# Interface mutations in a minibinder against a Pseudomonadota cupin

Target, a cupin from Pseudomonadota: MTHALDIPIPLVGMRPDREPDFVIGTPDRPYMLRWFVLPRNETFNIYYHVVMRDDDDRALHDHPWPSFSIMMKGQMREITPNGPRVIRAGECVYRGPDFSHRLELIDGAPAETLFITGPKVRDWGFHCPKGWVHWRDFVEPDSTGEIGRGCGEMA

Starting design, a 67-residue minibinder: MSKEKFKEYAELFEEVWEKYNGQIVTDEVILEIVKEFLDVVKDDPDFKKSVYGGYDDEDDDSIYAPE

A model of the two together, with the target as the first chain:
Amino acid sequence: MTHALDIPIPLVGMRPDREPDFVIGTPDRPYMLRWFVLPRNETFNIYYHVVMRDDDDRALHDHPWPSFSIMMKGQMREITPNGPRVIRAGECVYRGPDFSHRLELIDGAPAETLFITGPKVRDWGFHCPKGWVHWRDFVEPDSTGEIGRGCGEMA
Amino acid sequence: MSKEKFKEYAELFEEVWEKYNGQIVTDEVILEIVKEFLDVVKDDPDFKKSVYGGYDDEDDDSIYAPE
Repeated sequence: MTHALDIPIPLVGMRPDREPDFVIGTPDRPYMLRWFVLPRNETFNIYYHVVMRDDDDRALHDHPWPSFSIMMKGQMREITPNGPRVIRAGECVYRGPDFSHRLELIDGAPAETLFITGPKVRDWGFHCPKGWVHWRDFVEPDSTGEIGRGCGEMA
Repeated sequence: MSKEKFKEYAELFEEVWEKYNGQIVTDEVILEIVKEFLDVVKDDPDFKKSVYGGYDDEDDDSIYAPE
């Protein structure tokens, strides 16, 4: 019998004891460090995150999948259409793919989460004053996590 | 897996997490949560197909999406 669920879980300490599997941002200015707890797949993923920078503050964004986030360490401010709240260690949040928000670090302190996603059900993007902008049109395509065209204010 | 099925799993994660509410989050707690999620999903046909069915899908650009 195959022990398919004996996936090596690389967690040593709170943060995995290896390099991130994926980095959003640039190596010298990372935005989000992402480790795959399971082999990445199309239906159900578990990531460990270290959030290093605020989300882009020019617009709220939505998501390609439903998600469940568990704040493992630290805290973040969540800005939503209905106002801000603070999410602290020990709290968890379910978000549907249509939910729009942005997350800010408090006092610039990195936060750590366990982040669970379902399957991709849509493309995601940013809610700009003139309408929804696909993420590839909003962010810098050659520098993941760098400032791009945003809502078109720089074009 | 459906959005409704995923929400059920999120509720199960929350139930496990709440056992440790008010305690310091440790590596042991994280591992227990992950193991319990894996136990819940291991028999789900959609999960089995994705993880064990020879999956090698680099076309899914949702990896670029933040929280």

The binder's first two helices cover a hydrophobic sheet that includes target Phe68, Ile70 and Ile116. Its later helices run beside the target loop from Arg40 to Phe44, and its tail reaches a pocket lined by target His49, His61, His63 and His101. All structures and binding outcomes here are predictions, untested by experiment.

Each mutant is built on the working design, the best so far, and compared with it. Mutations carry forward only when the mutant ranks better.

## The sheet edge and the tail pocket

The first mutation is Trp17 to Leu. In helix 1, the tryptophan rests on target Ile70 and Met72 and hydrogen-bonds to the Gly90 backbone. The change is predicted to be neutral. Leucine touches target Phe68 instead, which may offset the lost contacts.

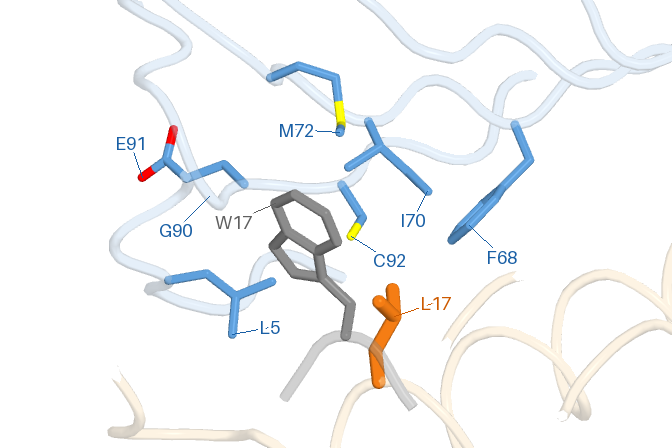
Trp17 to Leu, with the old side chain in gray, the new one in orange, and target residues including Phe68, Ile70, Met72 and Gly90 in blue. Dashes in these pictures mark polar contacts in a single prediction; the description keeps to bonds found in a majority of the models.

Ala65 to Trp is paired with Glu67 to Val in the tail. Ala65 lies against target Pro64, Trp65 and Trp124, while Glu67 hydrogen-bonds to target His49, Ser69 and Thr113. This mutant ranks worse. It cannot be placed reliably on the target, so crowding by tryptophan and valine's lack of a polar group are only possible causes.

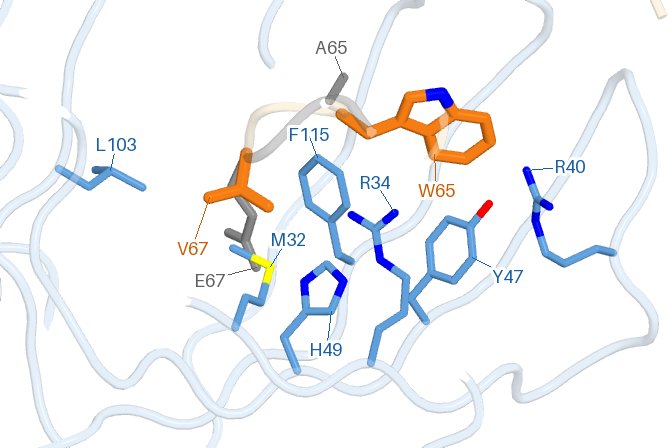
Ala65 to Trp and Glu67 to Val, with target Met32, Arg34, His49 and Phe115.

## The target loop and the face of helix 1

Asp60 to Ile replaces a helix 4 residue that forms a salt bridge and a backbone hydrogen bond with target Arg40. Predicted affinity is higher, and Ile60 joins the working design. Isoleucine has no stable target contact, but the backbone of binder Asp59 now bonds to Arg40, and binder Ile30 reaches target Tyr48. The benefit seems indirect.

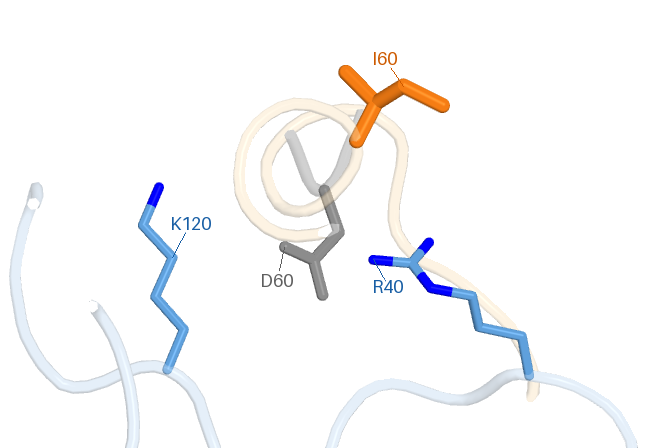
Asp60 to Ile, with target Arg40 and Lys120.

Ser50 to Ala removes a helix 3 hydroxyl that hydrogen-bonds to target Thr43. The mutation is predicted to be deleterious. Alanine still touches Thr43 and bonds to it through the backbone, while the binder loses contacts at Val25 and Ile30. Either the missing hydroxyl or these distant shifts could be responsible.

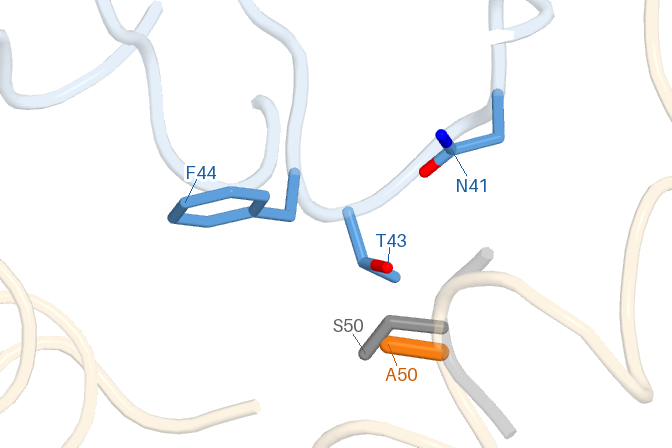
Ser50 to Ala, with target Asn41, Thr43 and Phe44.

Ala10 to Met lengthens a helix 1 side chain that touches target Phe68. The mutant ranks better and becomes the working design. Methionine also reaches target Phe44, Tyr94 and Ile116, suggesting that its flexible, nonpolar chain fills space between helix and sheet in this design.

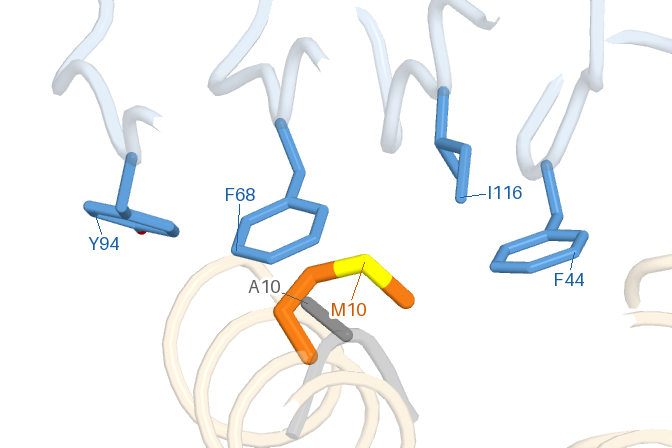
Ala10 to Met, with target Phe44, Phe68, Tyr94 and Ile116.

The next mutant combines Lys7 to Leu with Ser62 to Asp. Lys7 leans on target Tyr94, and Ser62 hydrogen-bonds to target Arg40 beside Pro64. Predicted affinity is lower. Leucine keeps the Tyr94 contact, though binder Phe6 loses its own, and aspartate gains a salt bridge to Arg40 and a hydrogen bond to target Trp65. Another carboxylate in this acidic stretch may cost more than those bonds return, but neither mutation is tested alone.

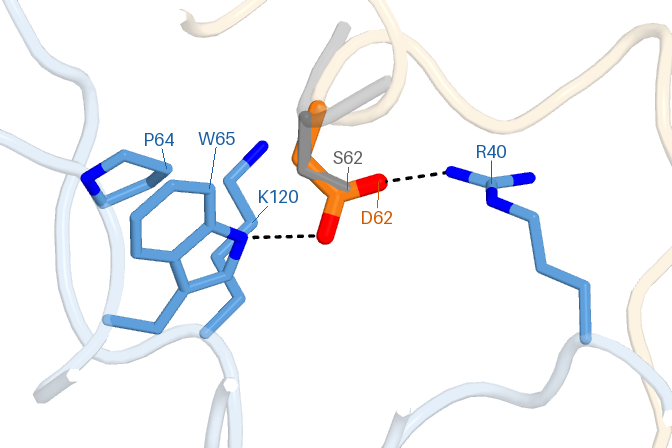
Ser62 to Asp, with target Arg40, Pro64, Trp65 and Lys120.

Phe13 to Leu shrinks a helix 1 residue lying across target Phe68, Ile70 and Ile116. The mutation is predicted to be beneficial and is kept. Leucine retains only Phe68, but in helix 2, binder Ile30 gains target Ile70 and binder Val34 gains target Leu114. The smaller side chain may let the neighboring helix settle onto the sheet.

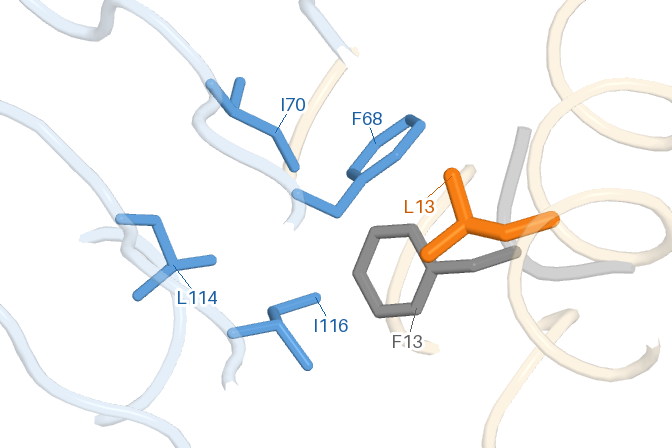
Phe13 to Leu, with target Phe68, Ile70, Leu114 and Ile116.

Met10 to Ser comes with Trp17 to Leu. The methionine spans target Phe44, Phe68, Tyr94 and Ile116, and the tryptophan meets target Ile70 and Cys92. This mutant ranks far worse. Serine only grazes Phe68 and Tyr94, while leucine sits on Phe68 and Ile70. Because Leu17 alone was neutral earlier, a polar group on the hydrophobic patch is the likelier cause, although the mutations may interact.

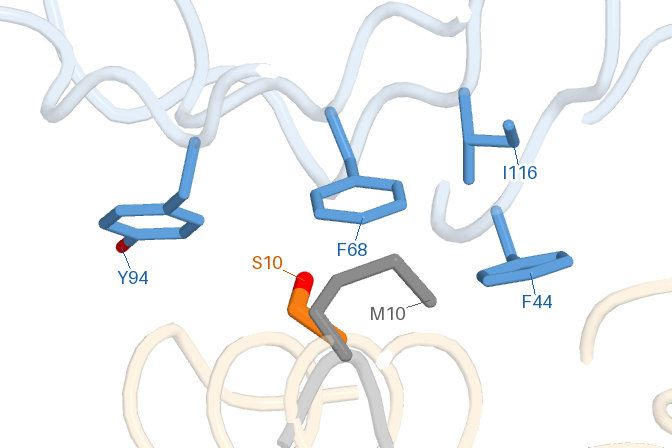
Met10 to Ser, with target Phe44, Phe68, Tyr94 and Ile116.

Ser50 to Gln enlarges a residue that bonds to target Thr43 through its hydroxyl and to target Asn41 through its backbone. Predicted affinity is much lower. Glutamine touches both but bonds instead to the target Glu42 backbone, and binder Met10, Ile30 and Val34 lose hydrophobic contacts. The longer side chain probably disturbs how the helices sit.

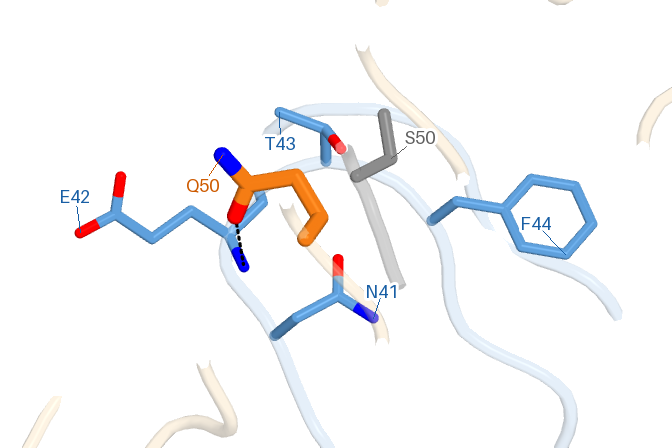
Ser50 to Gln, with target Asn41, Glu42, Thr43 and Phe44.

## The pocket and the rim of the sheet

Val25 to Tyr is combined with Glu67 to Gln. Val25, in a binder loop, touches target Gly90, while Glu67 hydrogen-bonds to target His49, Ser69 and Thr113. The pair is predicted to be beneficial, and both carry forward. Tyrosine stays against Gly90, and glutamine keeps the pocket bonds while trading contact with target Met32 for Leu103. A neutral amide may be cheaper to bury than a carboxylate, but the tyrosine could also contribute.

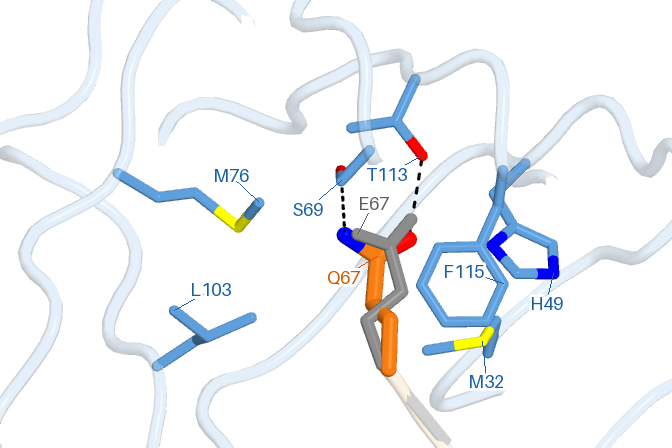
Glu67 to Gln, with target Met32, His49, Ser69, Leu103 and Thr113.

Trp17 to Leu is tested again, with the indole now against target Ile70, Gly90 and Cys92. Predicted affinity is essentially unchanged, so Trp17 stays. Leucine covers target Phe68, Ile70 and Cys92, and binder Leu13 and Tyr25 extend their contacts. Neighbors appear able to compensate for the smaller hydrophobe.

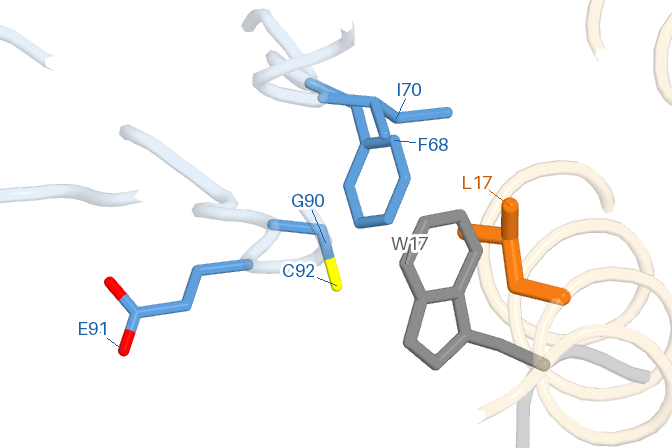
Trp17 to Leu, with target Phe68, Ile70, Gly90 and Cys92.

## The loop around target Glu42 and the N-terminal contacts

Asp56 to Ser alters a binder loop residue whose backbone bonds to target Glu42, placing like charges close together. The mutant ranks about the same and is not kept. Serine adds a side-chain hydrogen bond to Glu42, and binder Asp59 switches its salt bridge from target Lys120 to Arg40. Binder Asp61 loses a backbone bond to target Trp124, so gains and losses may cancel.

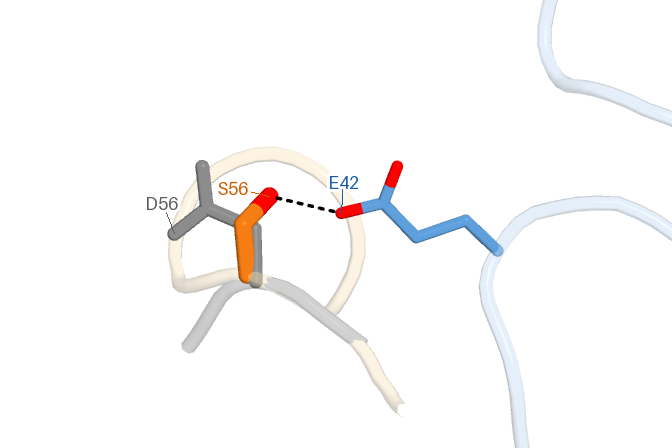
Asp56 to Ser, with target Glu42.

Phe6 to Leu, Tyr52 to Glu and Gln67 to Glu are made together. Phe6 nestles among target residues including Phe44, Pro66, Tyr94 and Ile116, Tyr52 touches target Leu5, and Gln67 occupies the pocket. The combination is predicted to be strongly deleterious. No dependable bound arrangement emerges. Earlier designs accommodate Glu67, which casts suspicion on the loss of one or both aromatic rings without isolating either.

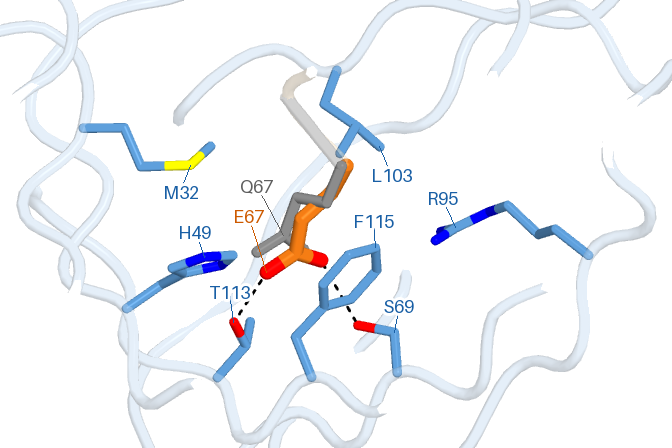
Gln67 to Glu, with target His49, Ser69, Thr113 and Phe115.

Ser50 to Ala returns in the current working design, where serine bonds to target Asn41 and Thr43. This time it is predicted to be neutral, and serine stays. Alanine keeps the backbone bond to Asn41 and gives up the bond to Thr43. The hydroxyl's value apparently depends on the rest of the design.

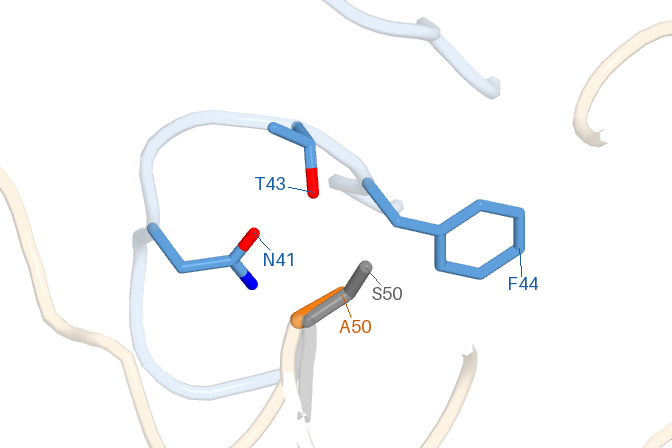
Ser50 to Ala, with target Asn41, Thr43 and Phe44.

Met10 to Ala is paired with Ser50 to Ile. Methionine covers the patch around target Phe68, and serine bonds to target Asn41 and Thr43. The mutant ranks far worse. Its position on the target is too uncertain to assign contacts. A poor fit for branched isoleucine would agree with the glutamine result, though the shorter residue 10 may contribute.

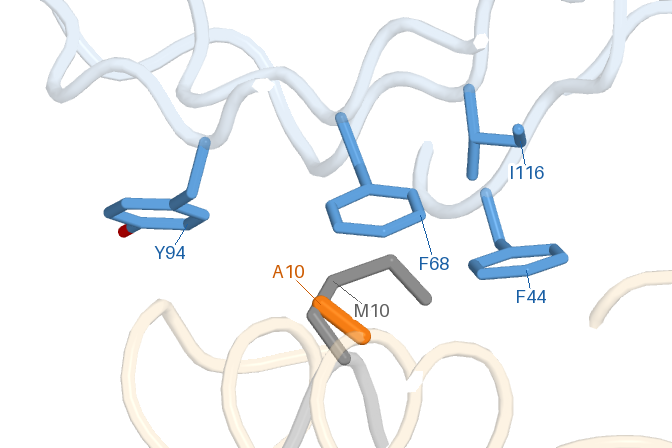
Met10 to Ala, with target Phe44, Phe68, Tyr94 and Ile116.

Another mutant combines Ser2 to Thr, Met10 to Ala and Asp56 to Ser. Ser2 brushes target Pro119, Met10 covers the same hydrophobic patch, and Asp56 sits by target Glu42. Predicted affinity is higher, and all three enter the working design. Threonine remains marginal, alanine touches target Phe68 and Tyr94, and Ser56 hydrogen-bonds to Glu42. Binder Tyr9 now reaches target Phe44, and binder Leu13 reaches target Ile70 and Ile116, plausibly standing in for methionine. No single mutation can be credited, but the tolerance of Ala10 points toward Ile50 as the preceding mutant's problem.

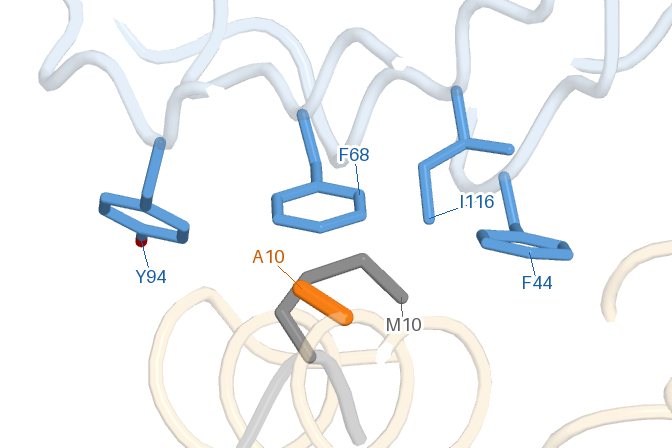
Met10 to Ala, shown beside target Phe44, Phe68, Tyr94 and Ile116.

Lys3 to Glu reverses a charge at the start of helix 1, where lysine touches target Val121. The ranking is about the same, and Lys3 stays. Glutamate touches target Pro66 instead. Neither residue forms a salt bridge with the target, which may explain the indifference to charge.

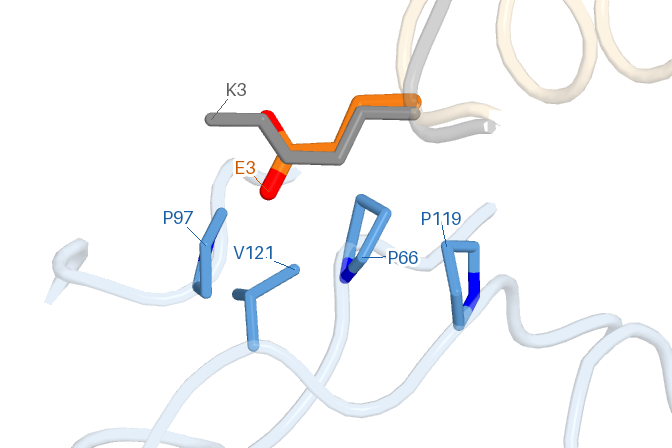
Lys3 to Glu, with target Pro66, Pro97, Pro119 and Val121.

## The whole interface

The best design overall: MTKEKFKEYAELLEEVWEKYNGQIYTDEVILEIVKEFLDVVKDDPDFKKSVYGGYSDEDIDSIYAPQ

It ranks far better than the start and carries Ser2 to Thr, Phe13 to Leu, Val25 to Tyr, Asp56 to Ser, Asp60 to Ile and Glu67 to Gln. Its interface is predicted with confidence.

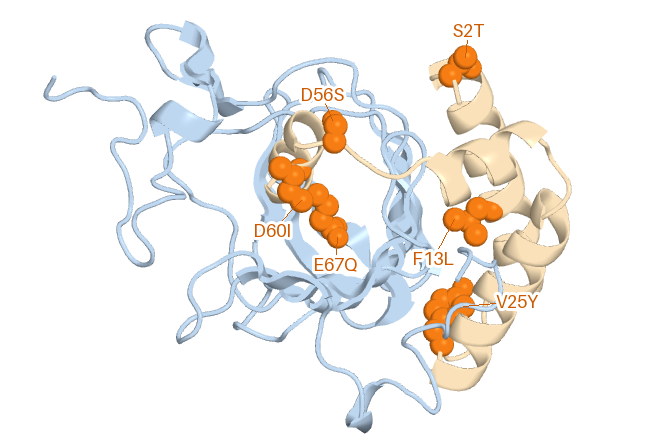
The final complex, with the target in pale blue, the binder in pale orange and side chains that differ from the start as orange spheres.

On the target's sheet and Phe44, the predictions favor a hydrophobic binder face built from Phe6, Leu13, Ile30, Val34, Phe37 and Phe47. Fit appears to matter more than bulk: position 13 prefers leucine to phenylalanine, position 17 accepts tryptophan or leucine, and position 10 takes methionine or alanine depending on its surroundings.

Along the target loop, they favor a small residue at binder position 50, with Ser56 bonding to target Glu42, and Asp59 and Ser62 to target Arg40. Position 60 needs no acid. In the tail, the favored designs keep a small Ala65 and a hydrogen-bonding residue 67, glutamine in the best.

The clearest thing to avoid is bulk at position 50. On the less direct evidence of combined mutations, the predictions also disfavor serine at 10, losing the rings at 6 and 52, leucine at 7 with aspartate at 62, and tryptophan at 65 with valine at 67.